# Side-chain substitutions in a minibinder against a restriction enzyme R protein domain

A surface that mixes tyrosines and aliphatic groups with lysine, arginine and asparagine poses a chemical problem: a binder must cover the nonpolar patches without stranding the polar groups between them. Such a site, formed by helices and a loop, lies on the type I restriction enzyme R protein N-terminal domain-containing protein of Eggerthia catenaformis. All structures and binding effects described here are computed, and none has been measured.

Target sequence: MINEKKDLEDIIGLSLDKLYEKDIYLIKAGENIKKPINADVLHNSERSIVHMFAYYFEELYKEKYKDHNLNIDVEYNRNLYDIKRLGEDCIIPDFIFHERGKNKNNILVIEFKTWWNSEQAEDKEKIKKLCEEKEYQYQYGASIIFGKSREEVDIKWYPFDE

Starting minibinder sequence: MTEEEREALVERVAERLKKRFGKELDEDYLKAAAHMAYVDLLGESEEKIYEKALEYAAAFVESLNQ

Co-folded model of the target and the binder:
Amino acid sequence: MINEKKDLEDIIGLSLDKLYEKDIYLIKAGENIKKPINADVLHNSERSIVHMFAYYFEELYKEKYKDHNLNIDVEYNRNLYDIKRLGEDCIIPDFIFHERGKNKNNILVIEFKTWWNSEQAEDKEKIKKLCEEKEYQYQYGASIIFGKSREEVDIKWYPFDE
Amino acid sequence: MTEEEREALVERVAERLKKRFGKELDEDYLKAAAHMAYVDLLGESEEKIYEKALEYAAAFVESLNQ
């Protein structure tokens, strides 16, 4: 069962390695999108980067572990209709690693930013809520800022420094 | 869809974009526009993805000219 921080760190690291090896053109192109004229395009650029990170993460998880009872869901993914969209304002994390359809195996939540749009205060508050509240209780939470290169990627783990 | 099928789709769309934007955008931007359209319209036809990719490519041209 994948549920130790070191195992998550390893898969995250390898996923980032693949992202920067294969899809760096998405990262470079995203930097050149001018806000505010192209706010939708900027959002979709970031979503594409996160989508590919999630793809590599899932690929590595399925390759390394034989028991595949956990799922990856991303903000744009049609699986956002699970129970986490209940009657109050919906909390929509960028990336979750969990047992879909149940709220008992919430392993990892990640919020992403890019270096050109790196304000993390809202992301850190969302991660805190998802890790601390009894309804969610994600075992691990991380805030990741994509950098210009693999080496410039910043990863901060919950609980965050104040 | 396999990673190989996705890569092939992205390359085909990028080649179509090159006919319209090849003088304004290098290959990396053409591939980015195609890939973003694919993710935006996951599961849709290649023709719809290409139509969306045209919008992304035009946005890149606009951004680079500012």

The binder has 66 residues in three helices. Its first helix lies near the target's K22, M52 and Y55, its second runs from the target's Y25 to H51, and its third meets the target's loop around N32 to N38. Each mutant is made from, and compared with, the best design so far, called the parent. Substitutions always refer to the binder.

1. K31I, in the second helix, is expected to hurt binding. Isoleucine rests against the target's Y25 as lysine did, but the hydrogen bond from binder H35 to that tyrosine disappears, as does the salt bridge from binder E3 to target K22. A flexible side chain may suit this spot better than a branched one.

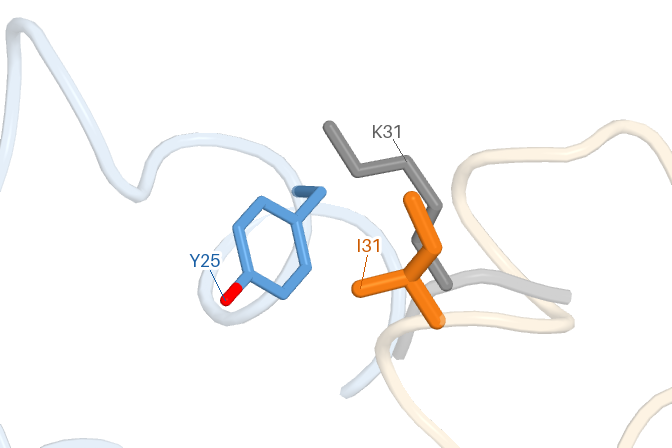
K31I beside target Y25, with the old side chain in gray, the new one in orange and target residues in blue. Throughout, dashed lines are the polar contacts of just the one model drawn; the discussion ignores those that don't recur across predictions.

2. R6L, in the first helix, leaves computed binding about level. Leucine takes over arginine's packing against the target's M52, which suggests that this contact needs no charge. Binder E3 gains a salt bridge to target K18, while binder H35 loses its hydrogen bond to target Y25. The starting design remains the parent.

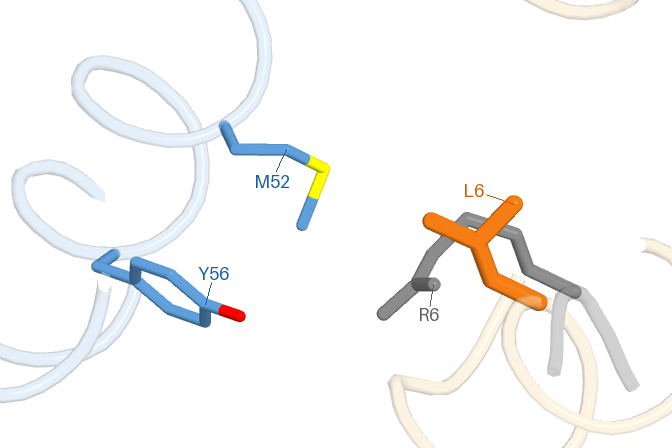
R6L with target M52 and Y56.

3. With A32T, computed binding goes down. The alanine, in the second helix, lies against the target's Y25. Threonine hydrogen-bonds to that residue's backbone and reaches target L26 and A29, while binder H35 loses its bond to Y25. The added contacts bring no benefit, perhaps because there is little room for more than a methyl group.

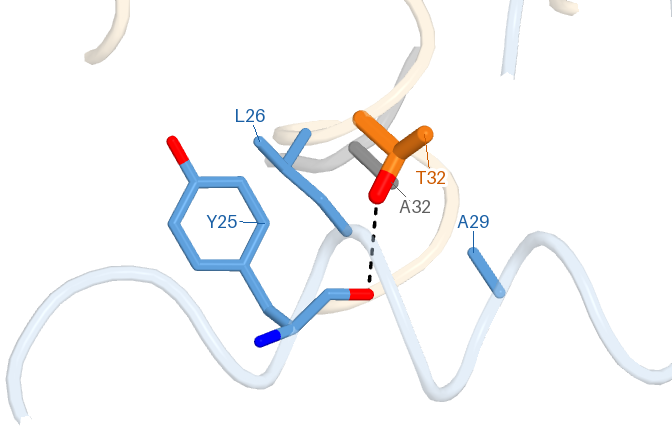
A32T with target Y25, L26 and A29.

4. E3K reverses a charge in the first helix and is expected to hurt. Glutamate forms a salt bridge with the target's K22, although it also lies near the target's E59. Lysine still touches target Y55 but now faces K22 with a like charge, a probable cause of the decline.

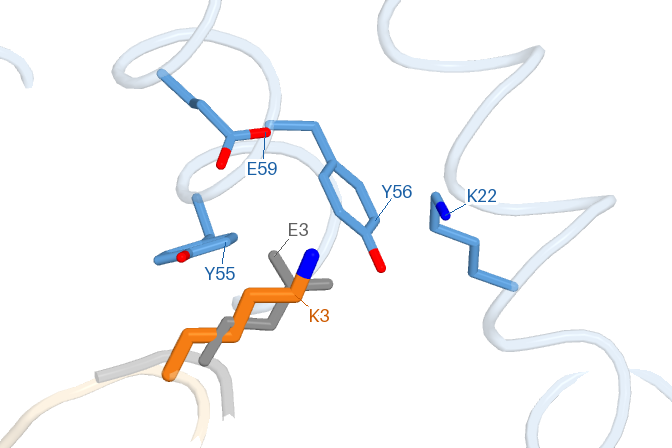
E3K with target K22, Y55, Y56 and E59.

5. Computed binding goes up with Y56F, in the third helix. The binder's tyrosine packs against target V41 and N44 and hydrogen-bonds to N44. Phenylalanine keeps the packing without the bond, and binder Q66 gains contact with target I37. The hydroxyl may cost more to remove from water than its hydrogen bond repays. This mutant becomes the parent.

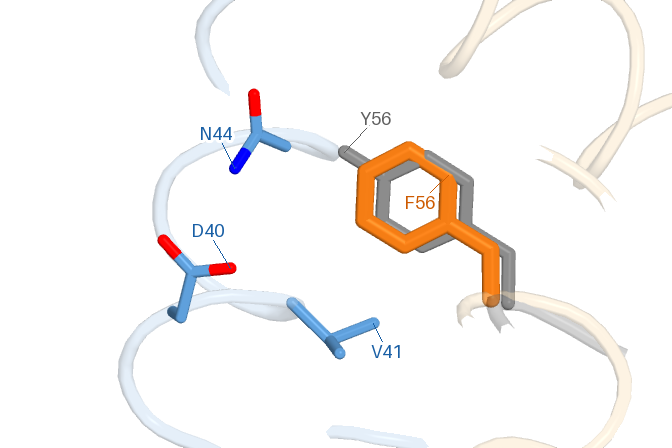
Y56F with target D40, V41 and N44.

6. D28W, in the second helix, lowers computed binding. Aspartate sits against the target's Y25, whereas tryptophan lies on target K28 and A29 instead. The large ring gives up a contact with the tyrosine and removes a negative charge near a lysine, and either change could contribute.

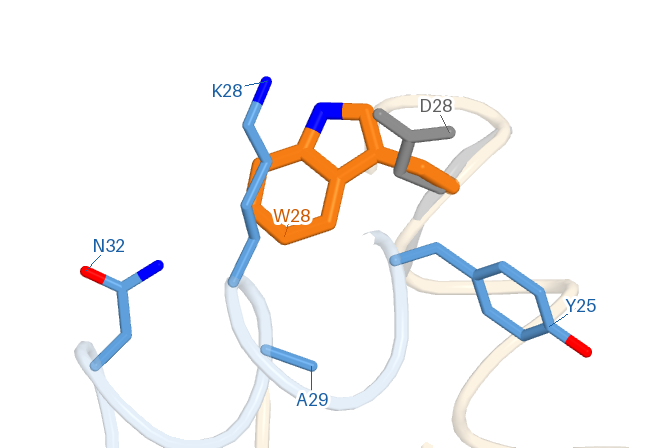
D28W with target Y25, K28, A29 and N32.

7. F60L, in the third helix, is expected to hurt. Phenylalanine reaches the target's A29 and I33, but leucine contacts only V41. Binder A59 also loses target V41, and binder Q66 loses target I37. Leucine appears to fit this nonpolar patch less well than the ring does.

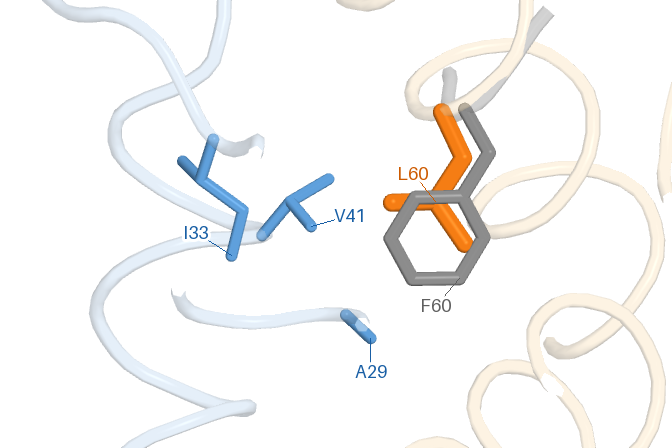
F60L with target A29, I33 and V41.

8. When D28W is combined with Y29Q, computed binding goes down. Tryptophan now lies against target I24, Y25 and K28. Glutamine makes no lasting contact, where the binder's tyrosine had covered target A29 and hydrogen-bonded to N32. Since D28W is unfavorable alone, this pair says little about the glutamine, and it shows that keeping contact with Y25 is not enough to rescue the tryptophan.

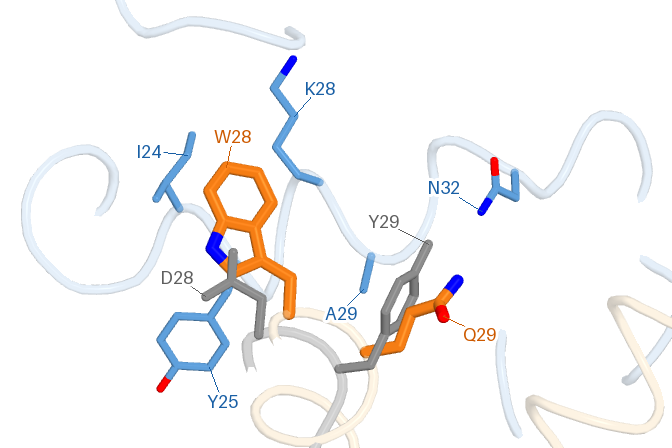
D28W and Y29Q with target I24, Y25, K28, A29 and N32.

9. A32Y sends computed binding sharply down. The ring extends to target L26, A29 and S45 and hydrogen-bonds to the backbone of S45, but the alanine's contact with target Y25 is gone. Binder H35 trades its bond to Y25 for one to the backbone of target S48, and binder E3 loses its salt bridge. As with threonine, extra bulk seems to disturb the seating of the helix.

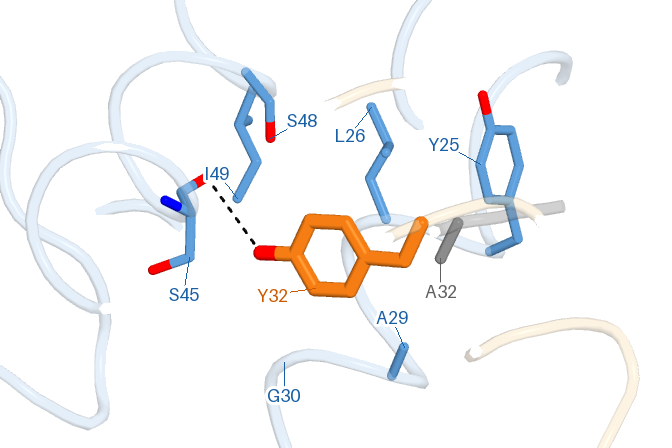
A32Y with target Y25, L26, A29, S45 and S48.

10. Y50F makes no clear difference to computed binding. Neither ring has a lasting contact with the target from this position in the third helix, and the rest of the interface is unchanged. The substitution is not retained at this step.

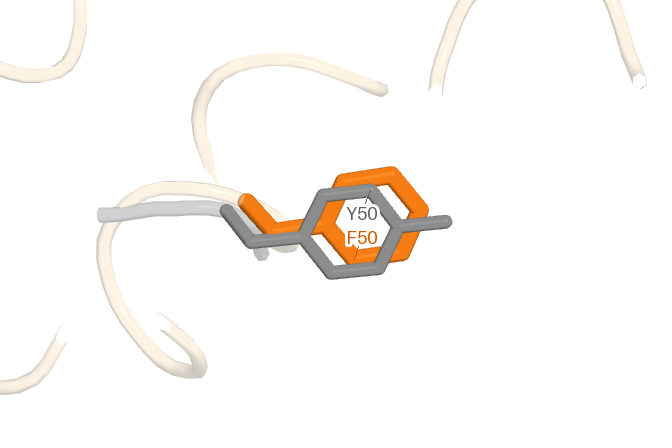
Y50F, with no target residue near enough to be drawn.

11. Computed binding holds roughly steady with F60I. Isoleucine gives up the target's A29 and I33 and only grazes V41. Elsewhere, binder D28 gains a salt bridge with target K28, while binder E3 loses its own with K22. The contacts do not clearly explain why isoleucine is tolerated when leucine is not. The parent keeps F60.

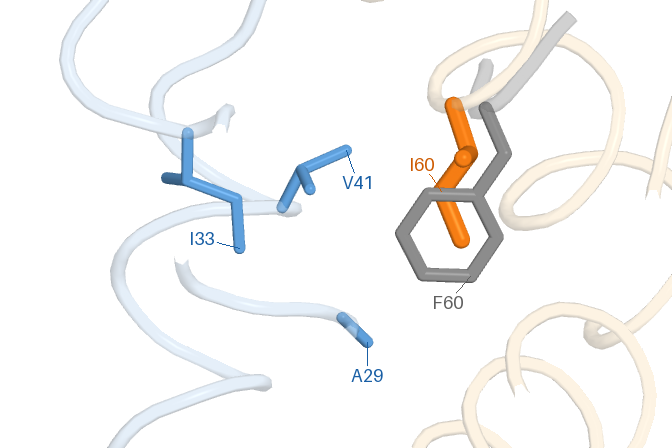
F60I with target A29, I33 and V41.

12. E3K, now made in the parent carrying Y56F, is again expected to hurt. Lysine retains contact with target Y55, but the salt bridge to K22 is lost, along with the bond from binder H35 to target Y25. No close approach of like charges appears this time, so direct repulsion is probably not the whole explanation.

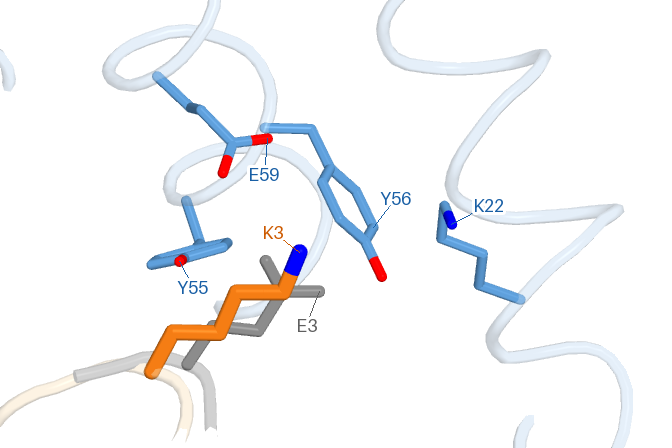
E3K in the Y56F parent, with target K22, Y55, Y56 and E59.

13. Y29Q together with Y50F raises computed binding. Glutamine keeps the tyrosine's contact with target A29 but releases N32, and F50 stays clear of the target. Binder D28 gains contact with target K28, R6 pairs with target D23, and H35 moves its hydrogen bond from target Y25 to S48, although E3 loses its salt bridge. Because Y50F alone is neutral in the same parent, Y29Q is the likelier source of the gain, possibly by letting the second helix settle differently. Both substitutions pass into the new parent.

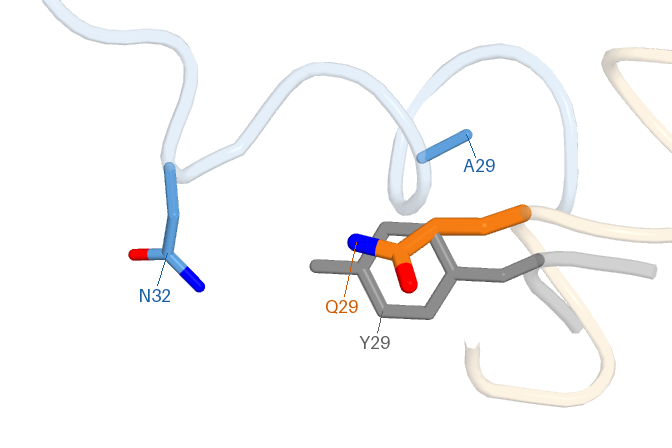
Y29Q with target A29 and N32.

14. R6I is expected to help. Arginine's salt bridge with target D23 and its contact with M52 give way to isoleucine packing on target Y55. Binder V10 and H35 now lie against target Y25, and E3 gains a backbone hydrogen bond with Y55. A compact side chain may let the first helix sit better against these tyrosines. Leucine was neutral in an earlier parent, so shape or context probably matters as well as nonpolar character. This mutant becomes the parent.

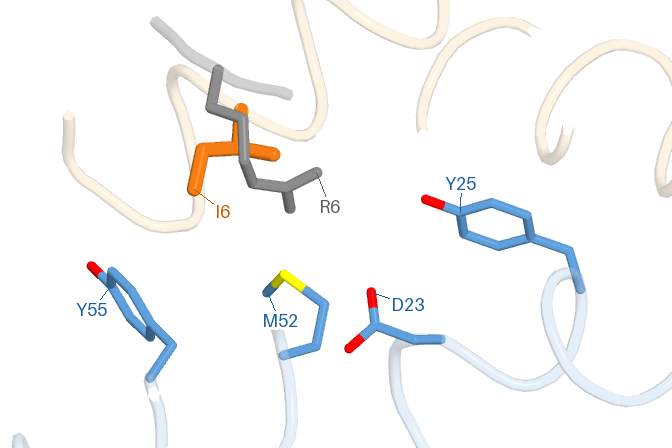
R6I with target D23, Y25, M52 and Y55.

15. With D28V and L64Q together, computed binding falls steeply. Valine keeps the aspartate's contacts with target Y25 and K28, without the charge. Near the end of the third helix, glutamine abandons the leucine's packing on target N32. Binder V10, Q29 and H35 also lose their respective links to target Y25, A29 and S48. Neither substitution is examined alone, so the loss cannot be divided between them.

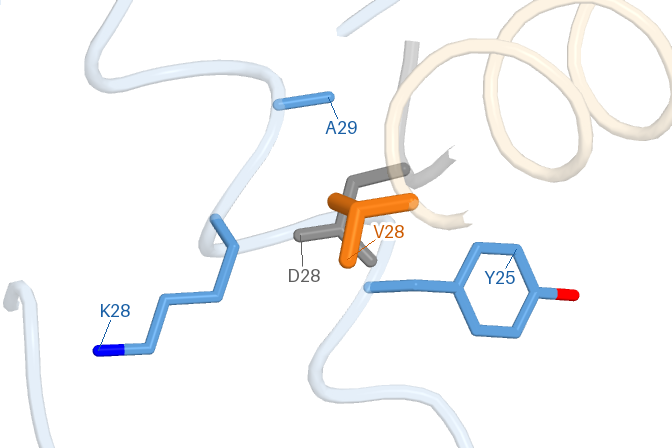
D28V with target Y25, K28 and A29.

16. A32E is expected to hurt severely. In this parent the alanine lightly touches target Y25, L26 and A29. Glutamate only brushes Y25 and L26, and the binder shifts position, with its V10, D28 and Q29 losing target Y25, K28 and A29 respectively. A longer, charged side chain probably cannot be accommodated in this tight, largely nonpolar space.

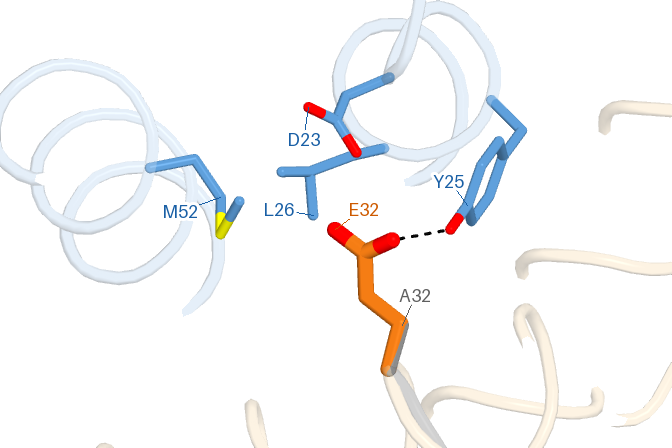
A32E with target D23, Y25, L26 and M52, the old binder being superimposed on the new pose.

17. The pair A32V and E62H brings computed binding down. Valine packs more fully than alanine against target Y25, L26 and A29, yet binder V10, D28 and Q29 lose the same contacts as with A32E. In the third helix, histidine gives up the glutamate's hydrogen bond to target N38. Crowding at position 32 would fit the earlier mutants, but either substitution could be responsible.

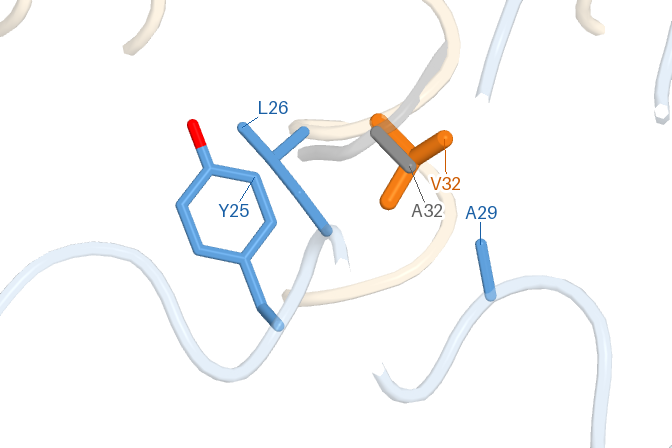
A32V with target Y25, L26 and A29.

18. Q29F is expected to hurt. Phenylalanine keeps the contact with target A29 and reaches N32, much as the original tyrosine did. However, binder E62 and S63 lose their hydrogen bonds to target N38, and binder V10 leaves target Y25. A ring here may interfere with the fit of the neighboring helices, which agrees with the gain in mutant 13.

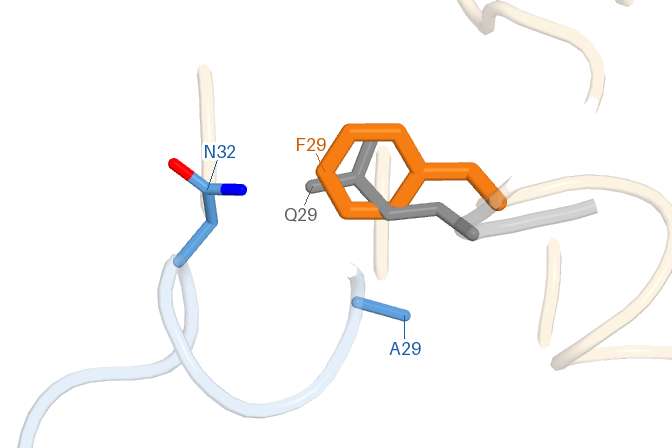
Q29F with target A29 and N32.

19. D40Q, in the second helix, causes a large drop in computed binding. Aspartate forms a salt bridge with the target's R47, whereas neutral glutamine makes only glancing contact with R47 and N44. No other contact changes, so the lost charge pair is the most likely cause.

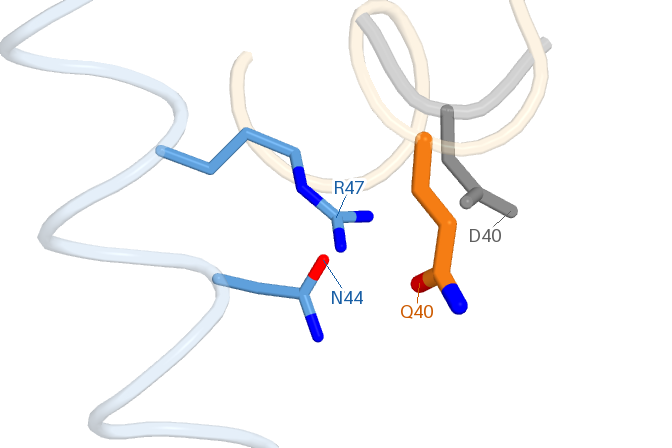
D40Q with target N44 and R47.

The best design overall is mutant 14, which carries R6I, Y29Q, Y50F and Y56F. Its predicted binding is far better than that of the starting design, and its interface is modelled with confidence.

Final minibinder sequence: MTEEEIEALVERVAERLKKRFGKELDEDQLKAAAHMAYVDLLGESEEKIFEKALEFAAAFVESLNQ

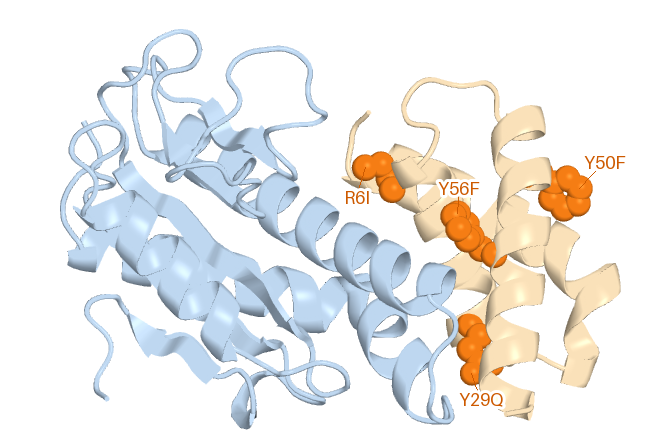
The final complex, with the target in pale blue, the binder in pale orange and the side chains that differ from the start as orange spheres.

The predictions favor a binder whose second helix sits close to the target, with alanine at position 32 facing target Y25, L26 and A29, and aspartate at position 40 pairing with target R47. Around target Y25, they favor lysine over isoleucine at binder position 31, and glutamine over an aromatic ring at 29. Binder H35 and M36 extend this face toward target S48 and N44, although neither is varied here. In the first helix, the preferred residues are glutamate at position 3, near target K22, and isoleucine at 6, against target Y55. In the third, they are phenylalanine at 56, beside target N44, and phenylalanine at 60, over target A29, I33 and V41, with isoleucine tolerated at 60. Binder D28, E62 and L64 are best kept, though the evidence for the last two comes only from paired substitutions.

The changes to avoid, on these predictions, are enlarging binder position 32, neutralizing 40, making 3 positive, and placing tryptophan at 28 or leucine at 60. Added contacts are no guarantee of a gain: each step that raises computed binding gives up a hydrogen bond or salt bridge at a substituted position, so this target appears to reward the fit of the helices as a whole.